# A nanobody against an integron cassette protein

The starting design was a 120-residue nanobody (VHH) with its three CDRs and part of its framework set against the target, an Integron Cassette Protein Hfx-Cass5 domain-containing protein from Bacteroidota.

Target sequence: MESDNIQEIGINQNGQLFIKPDKRKFPLIYRTATEVHWDSNKNILYSPKPREWTYLDWFRHIITTLETECDCKLQITPETIWVSIPETLNAEIRNDKK

Starting design: QVQLQESGGGLVQAGGSLRLSCAASGSSGIITIGGWYRQAPGKQRELVAAIYKGDTTLYANSVKGRFTISRDNAANTVYLQMNSLKPEDTAVYYCNVNMRDSGGISYAYWGQGTQVTVSS

Predicted starting complex, target first:
Amino acid sequence: MESDNIQEIGINQNGQLFIKPDKRKFPLIYRTATEVHWDSNKNILYSPKPREWTYLDWFRHIITTLETECDCKLQITPETIWVSIPETLNAEIRNDKK
Amino acid sequence: QVQLQESGGGLVQAGGSLRLSCAASGSSGIITIGGWYRQAPGKQRELVAAIYKGDTTLYANSVKGRFTISRDNAANTVYLQMNSLKPEDTAVYYCNVNMRDSGGISYAYWGQGTQVTVSS
């Protein structure tokens, strides 16, 4: 299992959760992961705007998919930048990653 | 070529139960992620439940406590046990699975869908 850090995690103007890895790129994720997308211009993973699932559920989906299909563990660090994420959601995500 | 066979749908009264099955054939690969989606008339397809390697599961809020996703790796089959069914669960249910081949590459596949109708 290889590791990489999360450089940024946030919610964009379309209401989609995104995660920017520090070093790894996932341009072929579309082959293996339903509703996990890669934007090669921004180097981010993103998911659809939540409907039935919460933002925490989508975060878990992205992380677990990468561990399962790409053998990559993304880590939150003190340098991780949080973009437009409410404090309650920040706490939920940090607690989930423990 | 991988084929997904969905079964177990049908008509049931509110409060009843159904068990959906999704069996993968046509490949020697293994299922790494199993998922169920549903689409009600006039609505977008929604992810209902997912099961990952190591049997971690995720569920939509509207089905937590009522639906259980599971799998049988020896049979390359994913299941959705649906209990306490409500009329709002009426939809076409689609299986979606990731299969990892012998070369270690995973691909996502979709079933053709099975109708679930819950009468009041």

Numbering is sequential along each chain, not an antibody scheme. CDR1 and CDR2 lay along the target helix carrying His61, Thr64, Thr65, Thr68 and Glu69. CDR3 reached Glu69 and the target's Arg31 and Thr32, while the framework met the target's Arg51–Trp53 loop.

All structures and effects on binding here were computed from a prediction model, not measured. Each round altered the best design so far, called the template.

## Round 1: T32N and R100K

The binder's Thr32 (CDR1) hydrogen-bonded to target Glu69. Its Arg100 (CDR3) salt-bridged Glu69 and bonded to the backbone there and at Thr68. The pair underperformed in silico and was dropped. Asn32 kept the hydrogen bond, but Lys100 found no lasting contact, suggesting that charge alone could not replace arginine's branched hydrogen-bond donor.

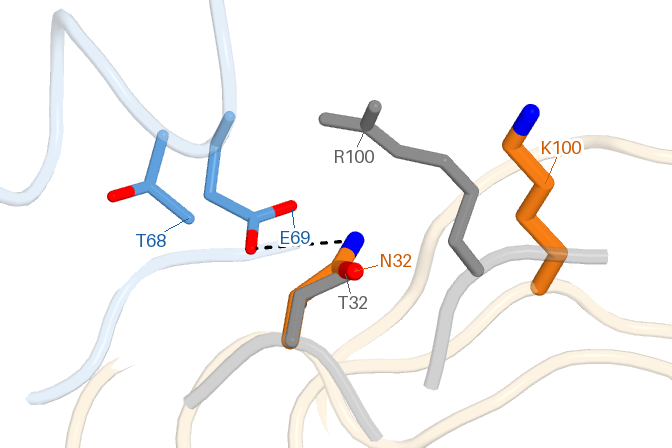
T32N and R100K near target Thr68 and Glu69, with old side chains gray, new ones orange and target residues blue. Each close-up shows one of several predicted models, with close polar atoms joined by dashes; the text follows the consensus of the predictions, so the two can differ.

## Round 2: T32R and A108Y

Binder Thr32 bonded to target Glu69, and Ala108 (CDR3) paired backbones with target Arg31. The changes were predicted to be harmless but no improvement, so the template stayed. Arg32 salt-bridged Glu69, and Tyr108 lay along the target's Arg31–Thr34. Losses elsewhere, including binder Ile33's contact with target Thr65, may have offset these gains.

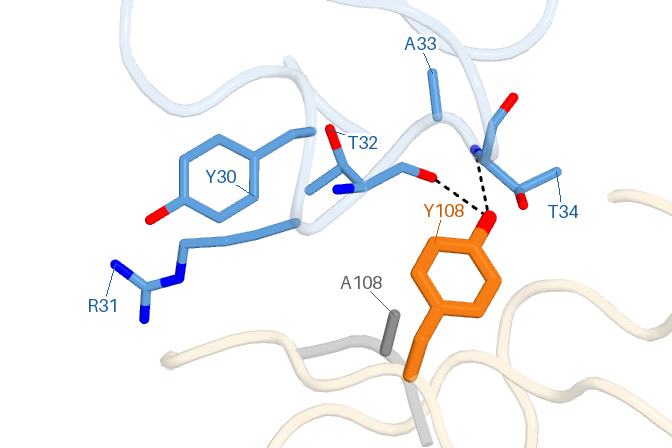
A108Y beside target residues Tyr30 through Thr34.

## Round 3: T32K

Lysine alone replaced binder Thr32, a hydrogen-bond partner of target Glu69. The predicted effect was negative, and the change was discarded. The binder could not be placed reliably, leaving no contacts to explain why lysine fared worse than arginine had alongside A108Y.

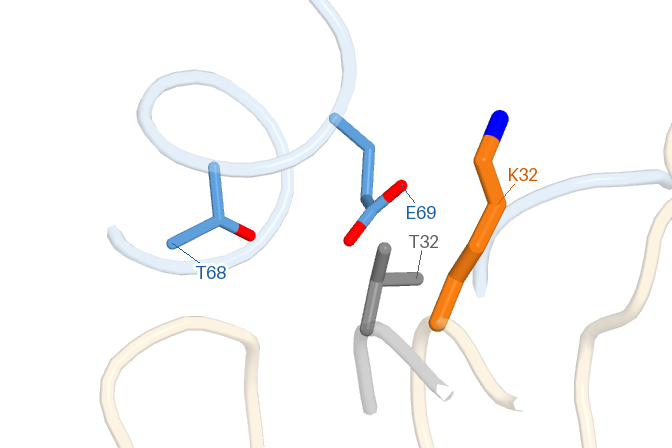
T32K near target Thr68 and Glu69.

## Round 4: R100V and S106A

Both CDR3 residues bonded to target Glu69, and Ser106 also touched target Thr32. The substitutions were expected to reduce affinity and were not kept. Ala106 still touched that threonine, but Val100 had no stable partner. Removing polar groups around the carboxylate probably left it poorly satisfied.

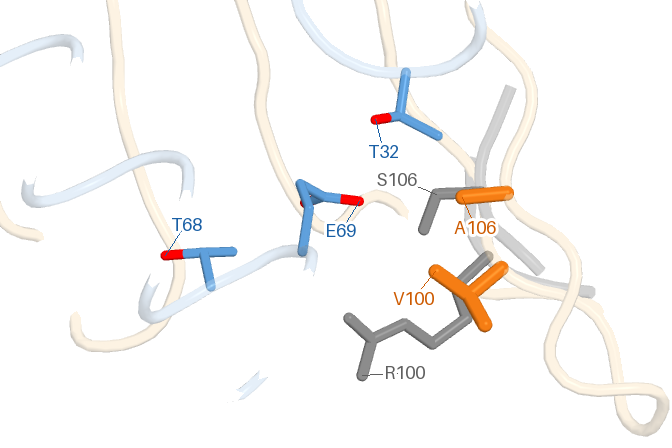
R100V and S106A with target Thr32, Thr68 and Glu69.

## Round 5: I33E and N98Y

Binder Ile33 (CDR1) rested on target Thr65, Thr68 and Glu69, while Asn98 (CDR3) bonded to Glu69 and the backbone of target Thr32. This combination was predicted to be very harmful and was rejected. No dependable binding mode emerged. An acid beside Glu69 or a bulky ring in asparagine's place could each have been responsible.

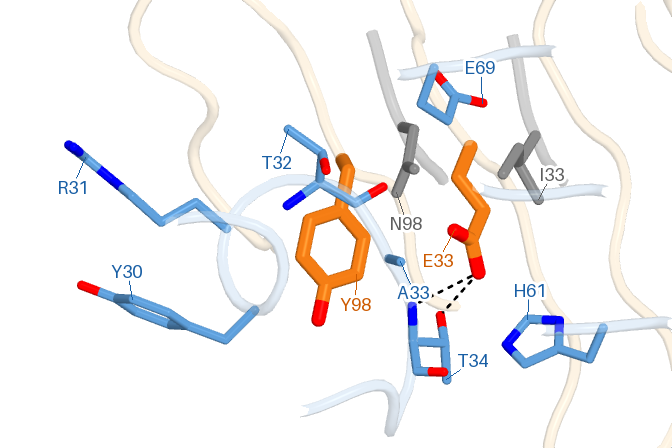
I33E and N98Y amid target Tyr30–Thr34, His61 and Glu69.

## Round 6: T32S and K53S

Binder Thr32 bonded to target Glu69, whereas Lys53 (CDR2) only grazed target Thr68. The double serine variant outperformed in silico and became the template.

Ser32 made little contact, but Ser53 hydrogen-bonded to Glu69 through both backbone and side chain. In the framework, Tyr37 gained a hydrogen bond to target Glu35 and Arg38 a salt bridge to target Glu52, while binder Ser106 released Glu69. A short hydroxyl side chain plausibly let CDR2 approach the carboxylate closely, though neither change was tested alone.

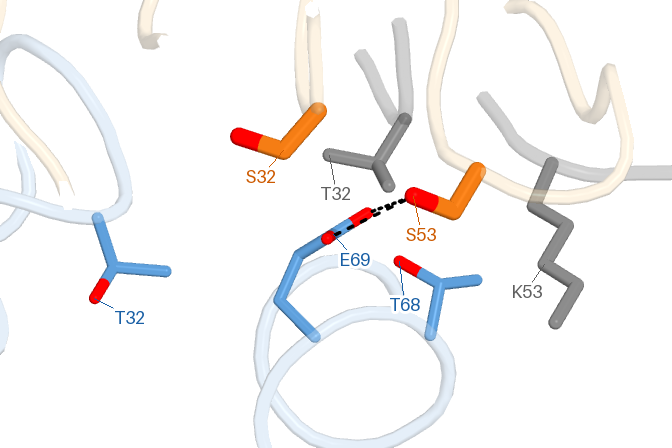
T32S and K53S with target Thr32, Thr68 and Glu69.

## Round 7: Y52R and S53T

In CDR2, Tyr52 hydrogen-bonded to target His61 and covered Thr64, Thr65 and Thr68, while Ser53 held Glu69. The pair was predicted to destabilize the complex severely and was set aside. Its placement was uncertain. Arginine may have covered the helix less well than a flat ring, or threonine's methyl may have crowded Glu69.

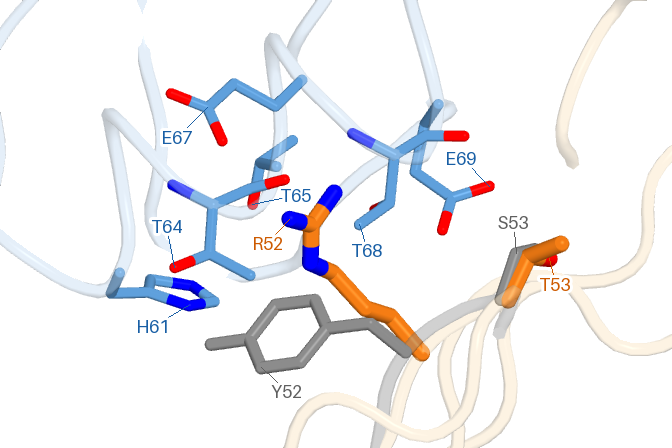
Y52R and S53T laid onto the earlier design's pose, near target His61, Thr64, Thr65, Thr68 and Glu69.

## Round 8: I33T

Binder Ile33 now sat against target Ala33 and Glu69. Threonine was expected to reduce affinity sharply, and isoleucine stayed. The new residue touched Glu69 and bonded to the backbone of target Thr32, but lost Ala33, and binder Asn98 lost its bond to target Arg31. Nonpolar bulk here apparently mattered more than an added hydrogen bond.

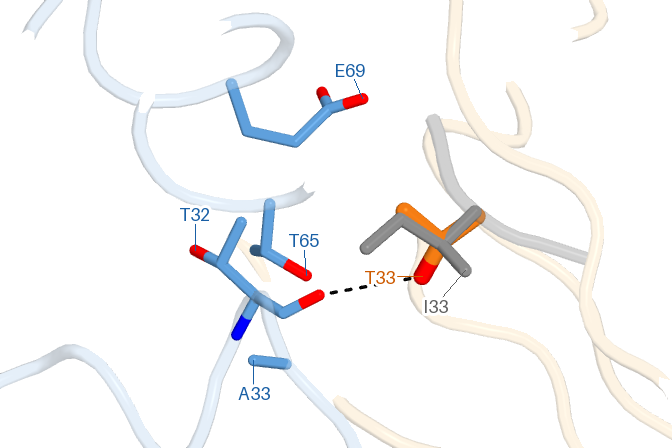
I33T among target Thr32, Ala33, Thr65 and Glu69.

## Round 9: S106T

Binder Ser106 leaned on target Arg31. Threonine had a neutral predicted effect and was not adopted. It also reached target Thr32, but binder Tyr37 lost its bond to target Glu35. There seemed to be room for a methyl, but no net benefit.

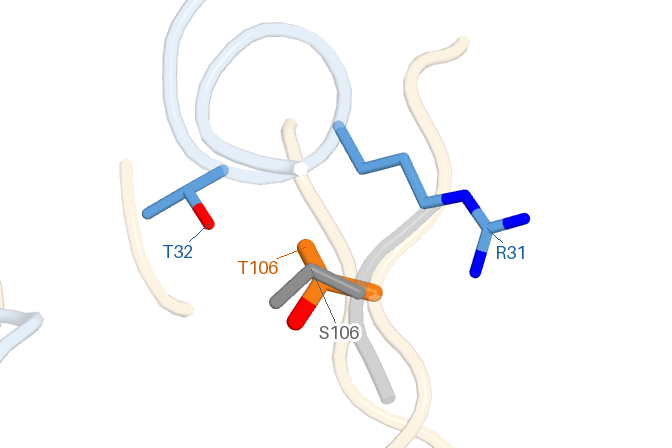
S106T beside target Arg31 and Thr32.

## Round 10: I30F and Y107D

Binder Ile30 (CDR1) had no consistent target contact, and Tyr107 (CDR3) merely brushed target Arg31. Together the changes were expected to enhance affinity, and both entered the template. Phe30 likewise made no lasting contact, while Asp107 salt-bridged Arg31. That charge pairing is the likelier cause, although an indirect contribution from Phe30 cannot be excluded.

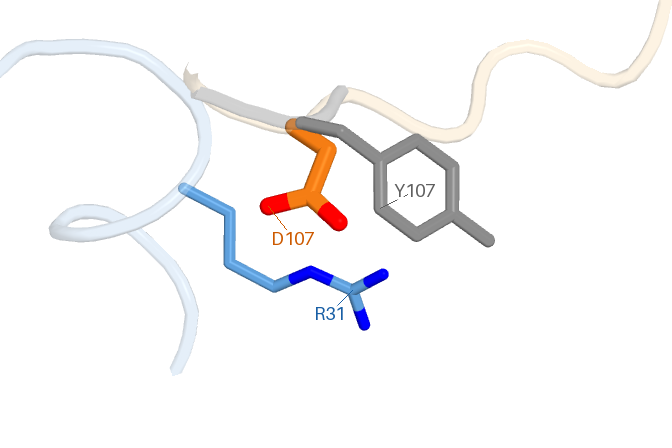
Y107D beside target Arg31.

## Round 11: Y52W and N98Y

Binder Tyr52 spanned the target helix from His61 to Thr68, and Asn98 bonded to the backbone of target Arg31 and Thr32. The predicted effect was strongly negative, so the template stood. No convincing arrangement was found. Either larger side chain might have overfilled its site.

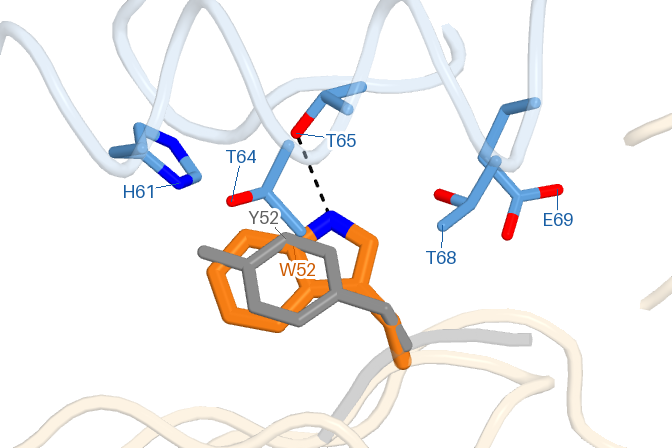
Y52W against target His61, Thr64, Thr65, Thr68 and Glu69.

## Round 12: S53Q and R100G

Binder Ser53 and Arg100 both hydrogen-bonded to target Glu69. The variant underperformed badly in silico and was abandoned. Gln53 rested on target Thr68 instead, and Gly100 lost contact. Binder Ser32 picked up a bond to Glu69, apparently too little to compensate.

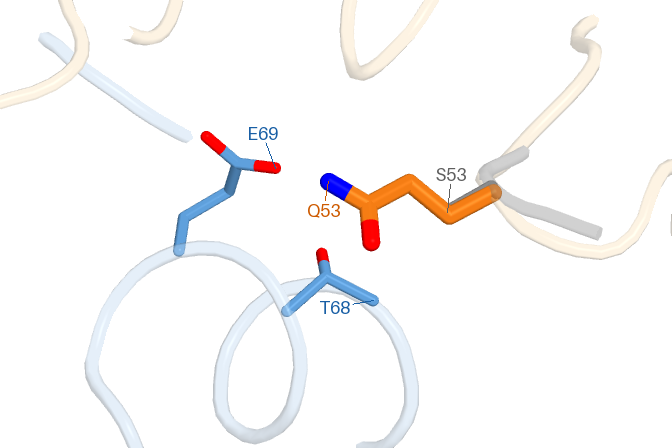
S53Q near target Thr68 and Glu69, with the old binder laid onto the new pose.

## Round 13: I33K and S106N

Binder Ile33 contacted target Ala33 and Glu69, and the Ser106 backbone bonded to target Arg31. These changes were predicted to be highly harmful and went no further. The model gave no trustworthy complex. Burying a charge at binder position 33 was a plausible cause, though Asn106 may have contributed.

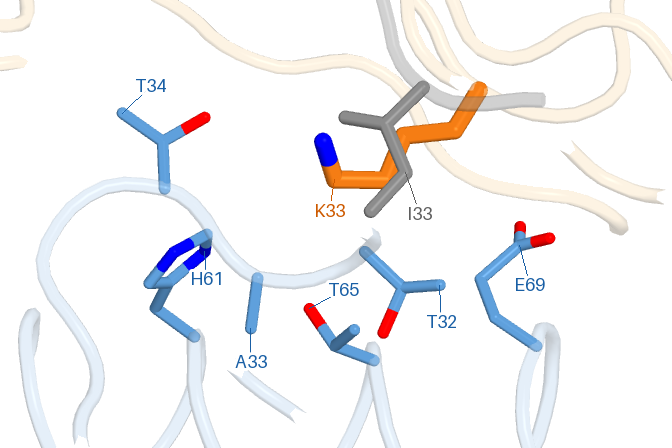
I33K surrounded by target Thr32–Thr34, His61, Thr65 and Glu69.

## Round 14: S32A and Y52N

Binder Ser32 scarcely reached target Glu69, while Tyr52 bonded to His61 and covered the neighboring threonines. The pair was predicted to destabilize the complex greatly and was discarded. The binder's position was unresolved, but losing the broad aromatic contact seems the more probable cause.

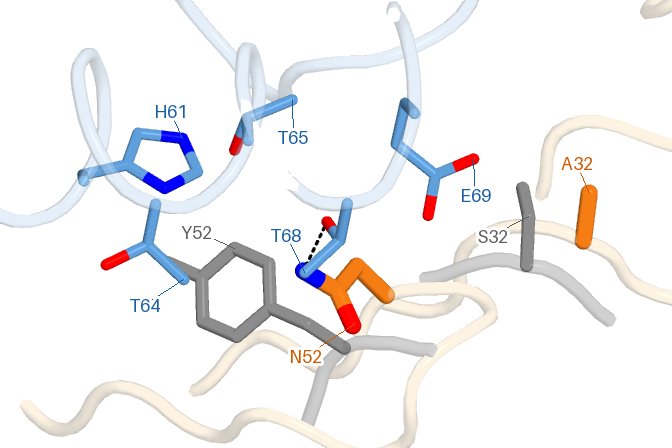
S32A and Y52N with target His61, Thr64, Thr65, Thr68 and Glu69.

## Round 15: A108G

Binder Ala108 lightly touched target Arg31 and Thr34. Glycine was predicted to be helpful and was carried forward. It made almost no contact itself, but binder Asp107 gained a backbone pairing with Arg31, and Ile33 regained target Thr65. Since tyrosine had been tolerated here alongside T32R, backbone freedom seems a better explanation than relief of crowding.

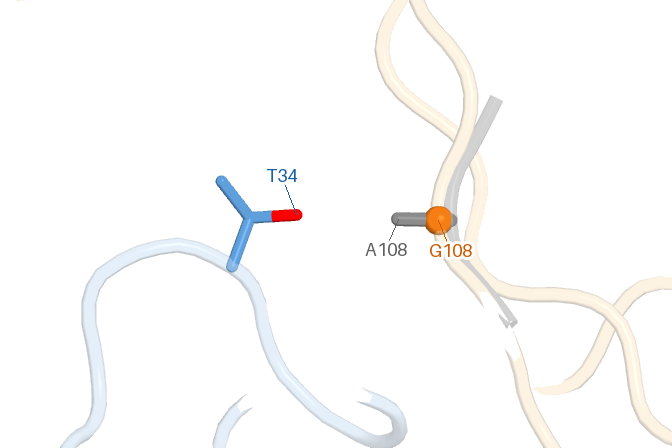
A108G near target Thr34.

## Round 16: I33T and Y52F

Binder Ile33 nestled among target Ala33, Thr65 and Glu69, and Tyr52 still bonded to His61. The combination fell far below the template in silico and was rejected. It yielded no reliable pose. I33T had already been damaging alone, so the value of the tyrosine hydroxyl remained unknown.

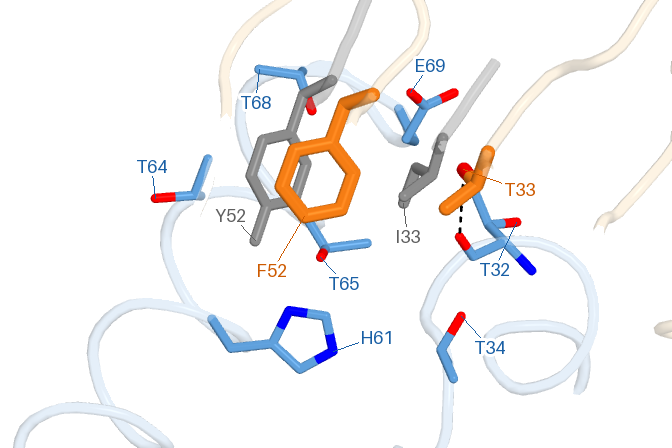
I33T and Y52F near target Thr32, Thr34, His61, Thr64, Thr65, Thr68 and Glu69.

## The final design

The best design came from round 15 and carried I30F, T32S, K53S, Y107D and A108G. It far outperformed the start in silico, with a confidently predicted interface.

Final sequence: QVQLQESGGGLVQAGGSLRLSCAASGSSGFISIGGWYRQAPGKQRELVAAIYSGDTTLYANSVKGRFTISRDNAANTVYLQMNSLKPEDTAVYYCNVNMRDSGGISDGYWGQGTQVTVSS

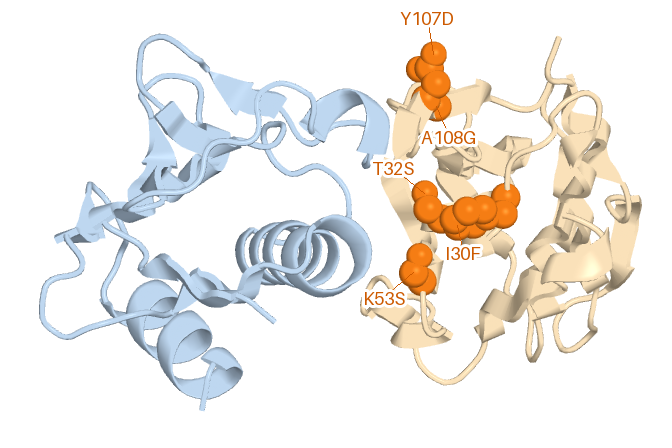
The final complex, with the target pale blue, the binder pale orange and side chains differing from the start as orange spheres.

## What the predictions favor

Along the target's His61–Glu69 helix, the predictions favored a nonpolar isoleucine at binder position 33 and tyrosine at 52. Target Glu69 was best served by short hydrogen-bonding Ser53 together with Arg100. Around target Arg31, the preferred CDR3 had small polar Asn98, serine or threonine at 106, acidic Asp107 and flexible Gly108. Framework residues Tyr37, Arg38, Glu46 and Leu47, never varied, completed the interface at target Glu35 and Arg51–Trp53.

The predictions argued against polar or charged residues at binder position 33 and against lysine at 32. Every variant replacing Tyr52, Ser53, Asn98 or Arg100 also fared worse, though always with a second change, so their individual importance is less certain.